User: The target is molybdopterin biosynthesis enzyme MoaB from a Chloroflexota bacterium: MHKWKVLLIVLSDRISNNQFSDTAGEAIKNNLISNNFEVINKLIIPDEYDLLKDLLIKWSNKDLESANLILTIGGTGLSKRDITPQVTREVIDLEIPGLTEFMRMKGHDINPFSLLSRSIAGILNSTVIINLPGSLNGASESLVLVIDLLDHLLMQVNGKNDDVHIEPLL

The starting nanobody, numbered sequentially along its chain, is: QVQLVESGGGLVQPGGSLRLSCVDSRSISSNRQPNWYRQAPGKERELVAALFPFGITYYADSVKGRFTISRDNAKNTVYLQMRDLKPEDTAVYYCNLVLTEAGVLDPWGQGTQVTVSS

The two are predicted to dock like this:
């Protein structure tokens, strides 16, 4: 059975300086493995614009060992150091606004501050990029909300559902 | 047992150069993120350089253009080439090969002292 290749990028100045352990990234990794995804790497980086941009571009490049899905964890808040959505918007070819809108609205039912998240989702080449919040609960709850859609989404993006029995996404 | 051994430090005049080495007894895999840190007296340890897959690098603003991180997989060695050294670069330098898949860092080594004095 084919497994989608997932890259995790954890953005945290404090984790990168070895001040905290990465509980959110590890929880996301375990959830993905339990749902038959292959986590091919997890990178831990400071909240740095050009670094994230270079990583998103390189890991979506089909000429390299690339990922089908990139999940970013962190950098989606309102502070000056929260740069993940701006970088993501700069590099994607297409935005998938409904995914992160759904995460914010359903997250609001649990935590009203979910509406302040600036997470986005989009497509670069054949790679889907989704921003997750940096907190353990925020990241885990957001993934649970969308994880059942990911197989179909990745099939559409990679042209693996061009047979006559699959309806197009709207 | 994993042991990271830093070397190459020393006393150097401002404007000088040093190349630090970090040797791992195990093969450096793509699942490890080689990082260089430094800790000056009375300050917190800070990340100064990191090497990611596909040759992507990170440098702290204070060292950009002067420091270069690299690795030689045949020698299981990570390097930090430091040029145009300044007194503010005086610190103990540490490497760490972040095992990113498990979210666990290797234990810190003893580091190597770099002293830049006029």
């Amino acid at each position: 059975m084919h497994k989608w290749k997932v890259l995790l990028i954890v953005l945290s100045d404090r984790i990168s300086n070895n001040q905290f352990s990465d509980t959110a990234g590890e929880a996301i990794k375990n959830n993905l493995i339990s749902n038959n995804f292959e986590v091919i790497n997890k990178l831990i980086i400071p909240d740095e614009y050009d670094l994230l941009k270079d990583l998103l571009i390189k890991w979506s490049n089909k000429d390299l060992e690339s990922a089908n899905l990139i999940l970013t964890i962190g950098g989606t808040g309102l502070s000056k150091r929260d740069i993940t959505p701006q970088v993501t918007r700069e590099v994607i070819d297409l935005e998938i606004p409904g995914l992160t809108e759904f995460m914010r609205m359903k997250g609001h039912d649990i935590n009203p501050f979910s509406l302040l998240s600036r997470s986005i989702a989009g497509i670069l080449n054949s790679t889907v990029i989704i921003n997750l919040p940096g907190s353990l609960n925020g990241a885990s709850e957001s993934l649970v909300l969308v994880i059942d859609l990911l197989d179909h989404l990745l099939m559409q993006v990679n042209g693996k559902n061009d047979d006559v029995h699959i309806e197009p996404l709207l | 047992q994993v042991q990271l051994v830093e070397s190459g430090g020393g006393l150097v005049q401002p404007g000088g150069s040093l190349r630090l080495s970090c040797v791992d007894s195990r093969s450096i895999s793509s699942n490890r993120q080689p990082n260089w840190y430094r800790q000056a007296p009375g300050k917190e340890r800070e990340l100064v350089a990191a090497l990611f897959p596909f040759g992507i690098t990170y440098y702290a603003d204070s060292v950009k253009g002067r420091f270069t991180i690299s690795r030689d997989n045949a020698k299981n060695t990570v390097y930090l080439q430091m040029r145009d050294l300044k007194p503010e670069d005086t610190a103990v330098y540490y490497c760490n090969l972040v095992l990113t898949e498990a979210g666990v860092l290797d234990p810190w080594g003893q580091g190597t002292q770099v002293t830049v004095s006029s």

All structures and binding effects here are model predictions, so experiments might show otherwise.

Would a binder mutant with tyrosine 58 to leucine, threonine 100 to proline, glutamate 101 to isoleucine and alanine 102 to glycine be preferred over the start?

Model: No, the start is predicted to bind far better and remains the current lead. Its Tyr58 rests against target Pro46, Glu48 and Leu51, and its Thr100 hydrogen-bonds with target Lys42. The mutant has no reliable placement, and no single mutation can be blamed.

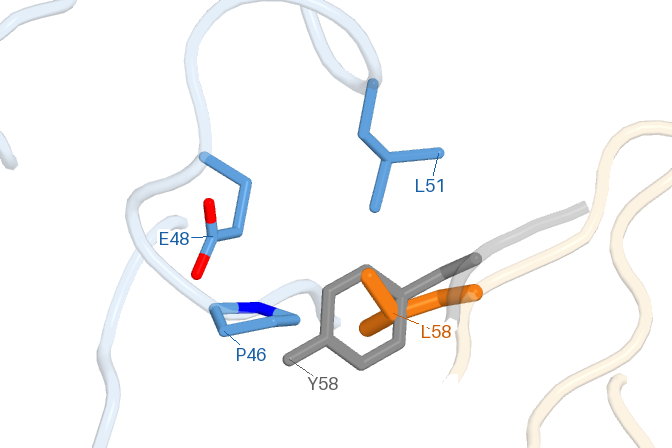
Tyrosine 58 to leucine, old side chain gray and new orange, with target Pro46, Glu48 and Leu51 in blue. Here and below, any dashes link polar atoms that lie close in one sampled model; some don't hold up in repeat predictions, and the text doesn't count them.

User: What do isoleucine 56 to proline and threonine 100 to methionine do to the interaction?

Model: They are predicted to loosen it greatly. Binder Ile56 lies against target Asp54, Leu55 and Lys58. Proline may distort that CDR2 loop, but no dependable complex emerges to show it.

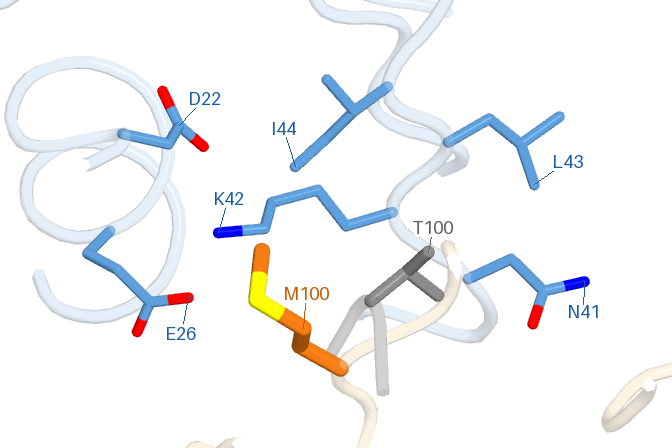
Threonine 100 to methionine, near target Asn41 and Lys42.

User: Do phenylalanine 54 to tyrosine and leucine 105 to tyrosine make the binder stickier?

Model: No, it is modelled as about equally sticky, so neither is kept. Binder Tyr54 retains packing with target Lys58, Trp59 and Leu64 and hydrogen-bonds to the Glu65 backbone. Binder position 105 still meets target Asn18.

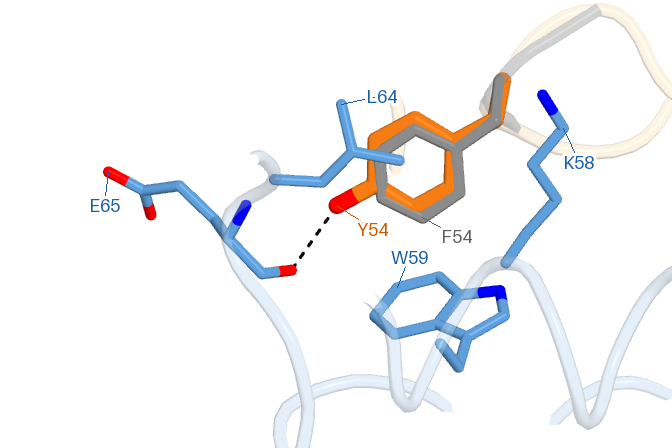
Phenylalanine 54 to tyrosine, with target Lys58, Trp59, Leu64 and Glu65.

User: Is combining phenylalanine 54 to tyrosine, isoleucine 56 to phenylalanine, tyrosine 58 to phenylalanine and threonine 100 to isoleucine a gain or a loss?

Model: A large predicted loss. Four contacting residues change, leaving no trustworthy binding mode. Binder Tyr54 is tolerated in the previous mutant, which suggests the trouble lies elsewhere.

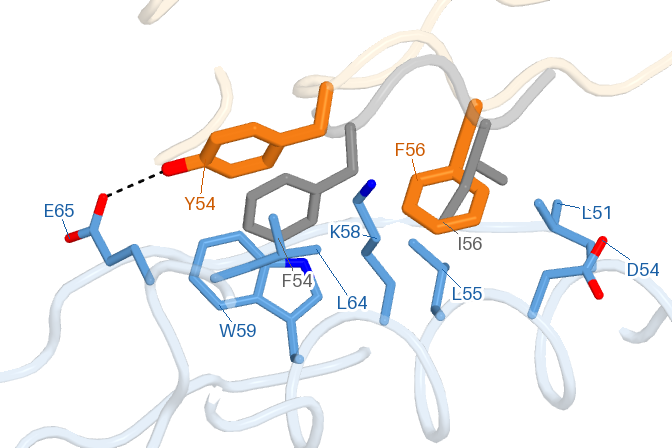
Isoleucine 56 to phenylalanine and phenylalanine 54 to tyrosine, near target Leu55, Lys58 and Trp59.

User: Would you expect isoleucine 56 to methionine and leucine 105 to threonine to destabilise the complex?

Model: Yes, severe destabilisation is expected. The original residues touch the target's Leu55 helix and Asn18, respectively. Flexible methionine may fit the helix poorly, though the new contacts are uncertain.

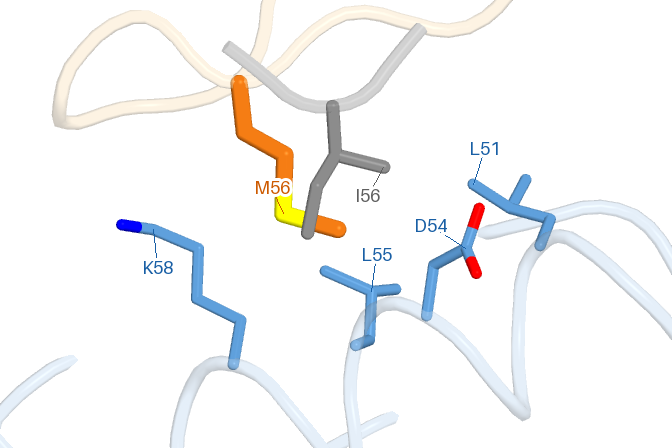
Isoleucine 56 to methionine, beside target Asp54, Leu55 and Lys58.

User: Would isoleucine 56 to valine with valine 104 to proline be preferred over the current lead?

Model: Yes, it is predicted to bind better and becomes the current lead. The smaller binder Val56 still reaches target Asp54, Leu55 and Lys58. Binder position 104 has no lasting contact either way; proline might stiffen CDR3, but either mutation could be responsible.

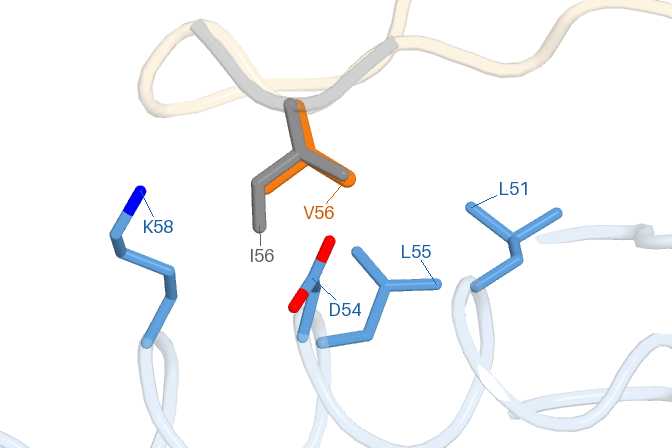
Isoleucine 56 to valine, beside target Asp54, Leu55 and Lys58.

User: Say what serine 30 to threonine, tyrosine 58 to lysine, alanine 102 to tyrosine and leucine 105 to tyrosine do to the interaction.

Model: They loosen it sharply in the prediction. No credible complex forms. One possible cause is putting a charged chain where the binder's ring covers target Pro46 and Leu51.

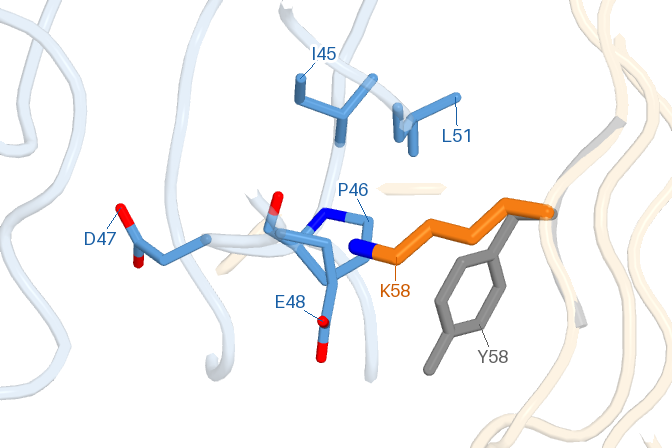
Tyrosine 58 to lysine, laid onto the earlier pose, with target Pro46, Glu48 and Leu51.

User: Do serine 30 to threonine, phenylalanine 52 to tyrosine, phenylalanine 54 to aspartate and tyrosine 58 to leucine make it stickier?

Model: No, it is computed to be far less sticky. All three CDR2 rings that pack against the target change, and the mutant cannot be placed reliably. Aspartate probably suits the greasy patch at target Trp59 and Leu64 badly.

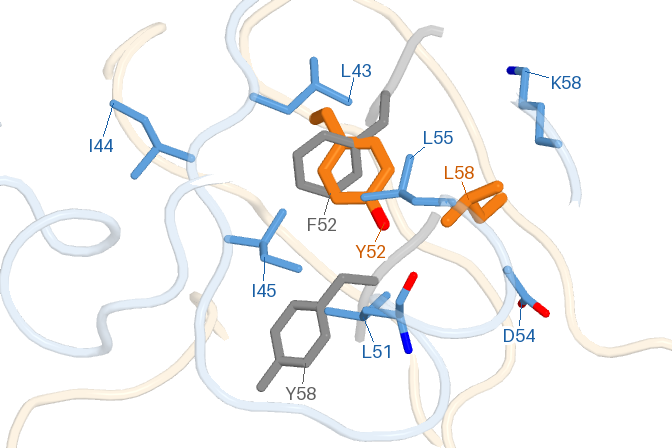
Phenylalanine 52 to tyrosine and tyrosine 58 to leucine, near target Ile45, Leu51 and Leu55.

User: Is proline 34 to arginine a gain or a loss?

Model: A large predicted gain, making this the current lead. Neither residue steadily touches the target, so the effect seems indirect, perhaps from freeing the CDR1 backbone. Binder Asn31 and Arg45 gain backbone hydrogen bonds to target Asn41 and Gln19, respectively, and binder Tyr37 meets target Asn18, while some packing elsewhere is lost.

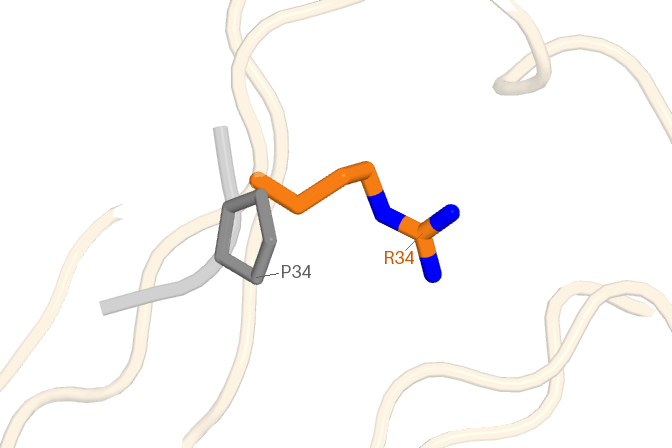
Proline 34 to arginine, with no target residue close enough to draw.

User: Would proline 53 to leucine and proline 104 to lysine destabilise the complex?

Model: No, predicted stability stays about the same, and neither is kept. Binder Leu53 touches target Trp59 as proline does, and binder Lys104 finds no steady partner.

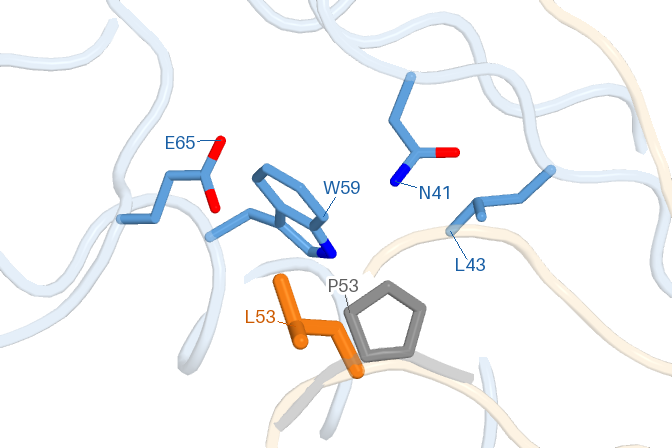
Proline 53 to leucine, near target Leu43 and Trp59.

User: Would phenylalanine 54 to threonine with tyrosine 58 to valine be preferred?

Model: No, the current lead is predicted to bind far better. Without the two rings, the binder sits differently. Its Thr54 leaves the target's Trp59 patch for Asn41, and its Val58 only grazes target Leu51 and Leu55.

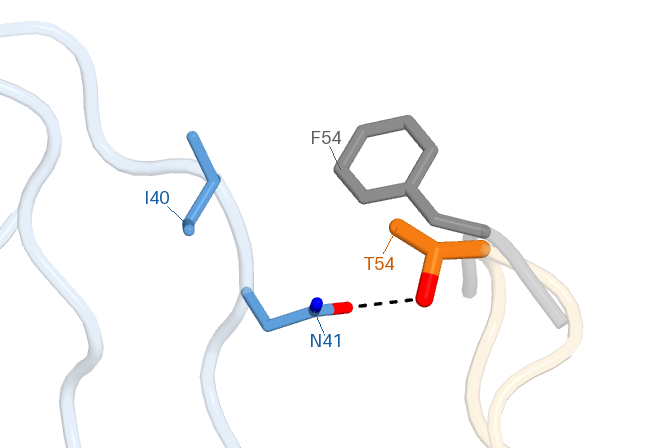
Phenylalanine 54 to threonine, with the old binder laid onto the new pose, near target Ile40 and Asn41.

User: What does arginine 32 to tyrosine do to the interaction?

Model: Nothing notable; predicted binding holds, and the current lead stays. Both side chains merely brush target Asn41, so their chemistry probably matters little.

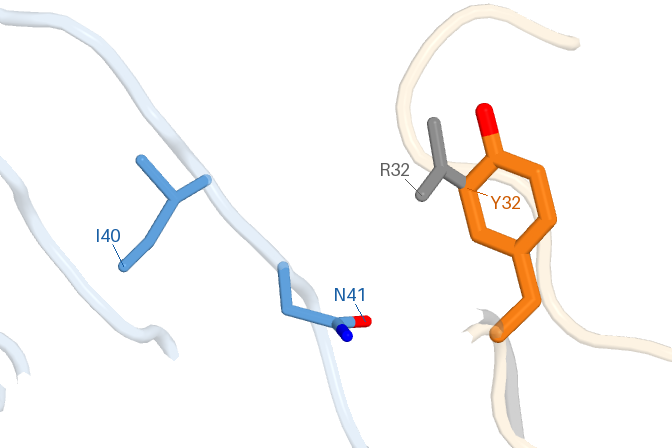
Arginine 32 to tyrosine, near target Ile40 and Asn41.

User: Does asparagine 31 to threonine make the binder stickier?

Model: No, it is modelled as about equally sticky and is not adopted. The hydrogen bond to target Asn41 uses the binder's backbone, which threonine supplies too.

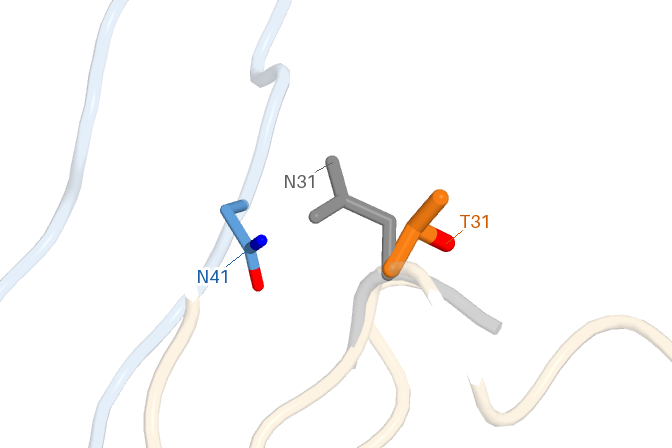
Asparagine 31 to threonine, beside target Asn41.

User: Is phenylalanine 52 to tryptophan with threonine 100 to glutamate a gain or a loss?

Model: A large computed loss. Binder Trp52 keeps the contacts with target Leu43, Ile45, Leu51 and Leu55. Binder Glu100 trades packing on target Asn41 and Lys42 for a backbone hydrogen bond to Lys29. Binder Val98 also loses target Lys42, and binder Arg45 loses target Gln19. Either mutation might cause this slippage.

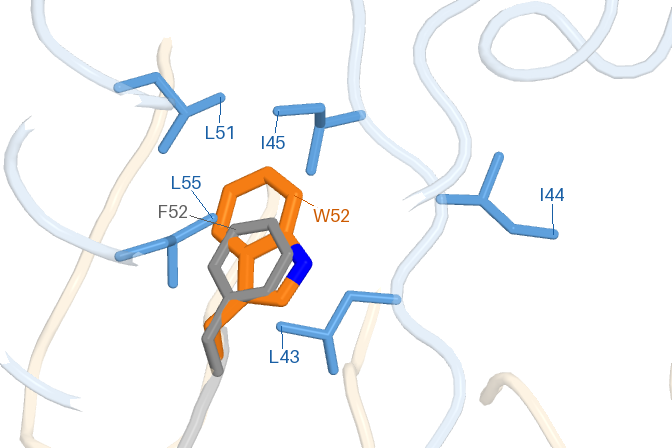
Phenylalanine 52 to tryptophan, with target Leu43, Ile45, Leu51 and Leu55.

User: Would asparagine 31 to tyrosine, arginine 32 to lysine, phenylalanine 54 to leucine and threonine 100 to asparagine destabilise the complex?

Model: Yes, it is predicted to be much less stable. Binder Leu54 keeps target Lys58 and Trp59 but misses Leu64 and Glu65, and binder Asn100 gives up target Asn41. The binder's Arg45 and Val98 contacts again drop out, so several losses may add up.

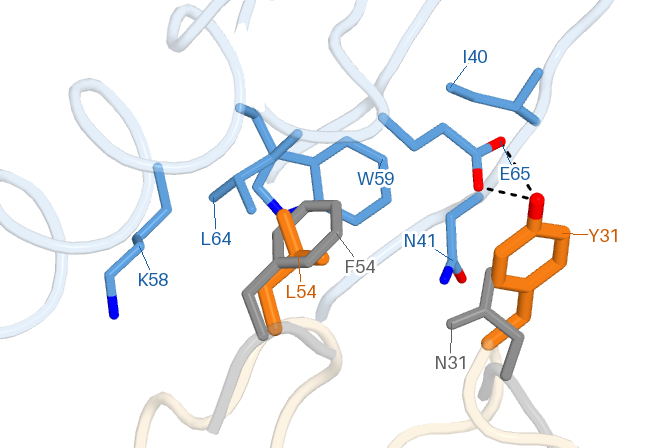
Phenylalanine 54 to leucine and asparagine 31 to tyrosine, near target Asn41, Lys58 and Trp59.

User: Would phenylalanine 54 to serine be preferred?

Model: No, the current lead is expected to bind better. Serine touches only target Lys58, losing Trp59, Leu64 and Glu65. This lone mutation suggests that the patch needs a broad hydrophobic side chain.

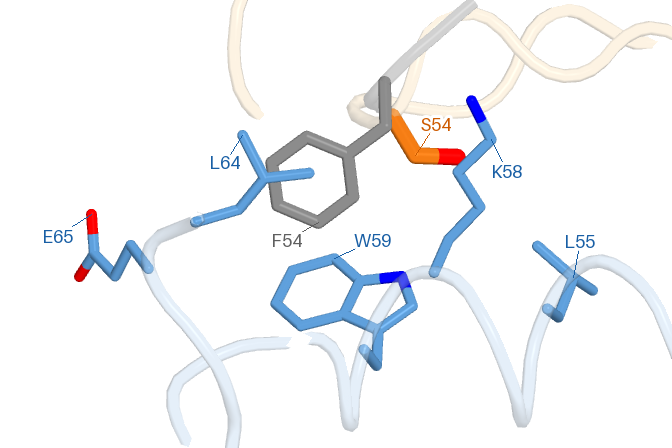
Phenylalanine 54 to serine, with target Lys58, Trp59, Leu64 and Glu65.

User: Say what asparagine 31 to leucine, proline 53 to glycine, threonine 100 to valine and leucine 105 to asparagine do to the interaction.

Model: They are predicted to tighten it, and all four enter the current lead. Binder Leu31 keeps the backbone bond to target Asn41 and adds packing on Trp59 and Glu65, while binder Gly53 relinquishes that tryptophan. Binder Val100, shaped like threonine, still meets target Asn41 and Lys42 and adds a backbone bond to Lys29. Binder position 105 has no steady contact before or after. The added contacts plausibly help, though no mutation is isolated.

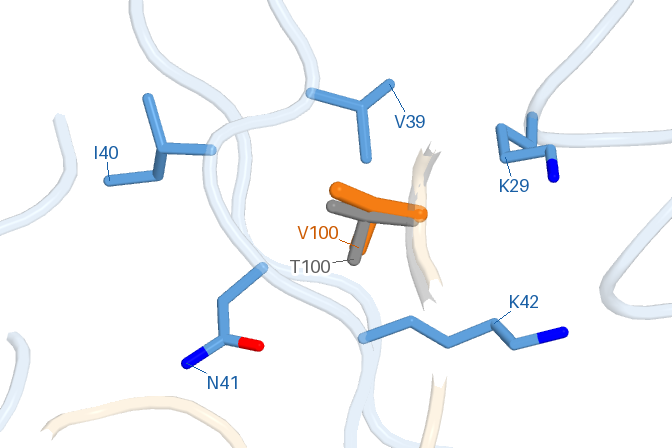
Threonine 100 to valine, with target Lys29, Asn41 and Lys42.

User: Do phenylalanine 54 to tyrosine, threonine 57 to isoleucine, tyrosine 58 to glutamine and valine 98 to threonine make it stickier?

Model: No, it is predicted to be far less sticky. Its placement is unreliable, perhaps because polar residues replace binder Tyr58, over target Pro46 and Leu51, and binder Val98, against target Lys42 and Ile44.

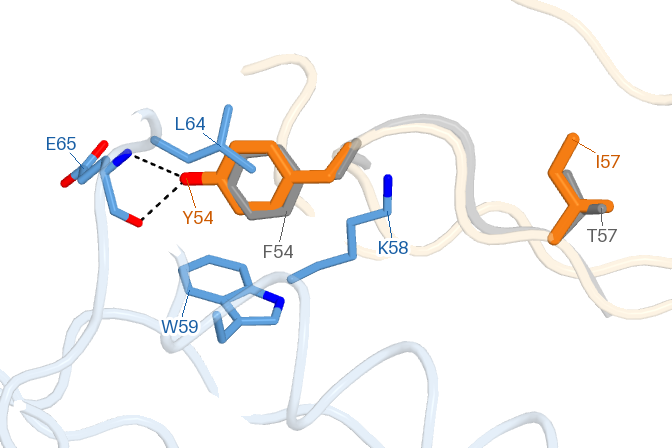
Phenylalanine 54 to tyrosine and threonine 57 to isoleucine, with target Lys58, Trp59 and Leu64.

User: Which design is best overall, and what does this target want?

Model: The current lead, predicted to bind far better than the start: QVQLVESGGGLVQPGGSLRLSCVDSRSISSLRQRNWYRQAPGKERELVAALFGFGVTYYADSVKGRFTISRDNAKNTVYLQMRDLKPEDTAVYYCNLVLVEAGPNDPWGQGTQVTVSS

It carries Leu31, Arg34, Gly53, Val56, Val100, Pro104 and Asn105.

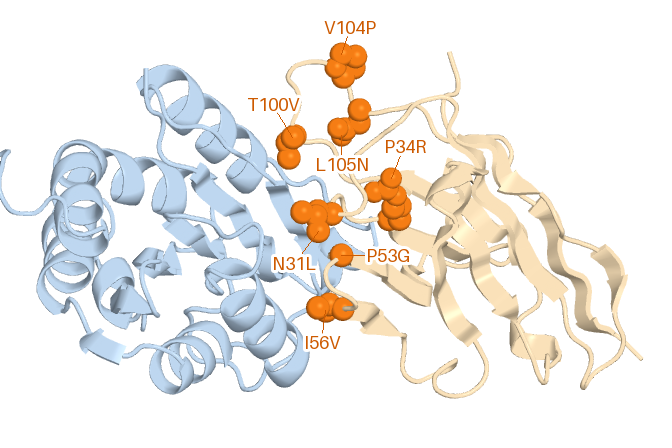
The final complex, target pale blue and binder pale orange, with side chains that differ from the start as orange spheres.

The predictions favor three aromatic residues in the binder's CDR2: Phe52 on target Leu43, Ile45, Leu51 and Leu55; Phe54 on target Lys58, Trp59, Leu64 and Glu65; and Tyr58 on target Pro46, Glu48 and Leu51. Around these, they favor compact hydrophobic binder residues: Val56 on the target's helix, Leu31 by target Trp59, and Val98 and Val100 along the target's Lys42 strand. Hydrogen bonds from binder Leu31 and Gln33 hold that strand, while framework Tyr37, Arg45 and Leu47 bond to target Ser16, Gln19 and Asn17. At binder position 34, arginine is strongly favored over proline despite making no steady contact.

The predictions disfavor small side chains at binder position 54, although tyrosine can be tolerated there. Every mutant that replaces binder Tyr58, or puts anything but threonine or valine at position 100, fares far worse, but always alongside other mutations, so those cautions are less certain.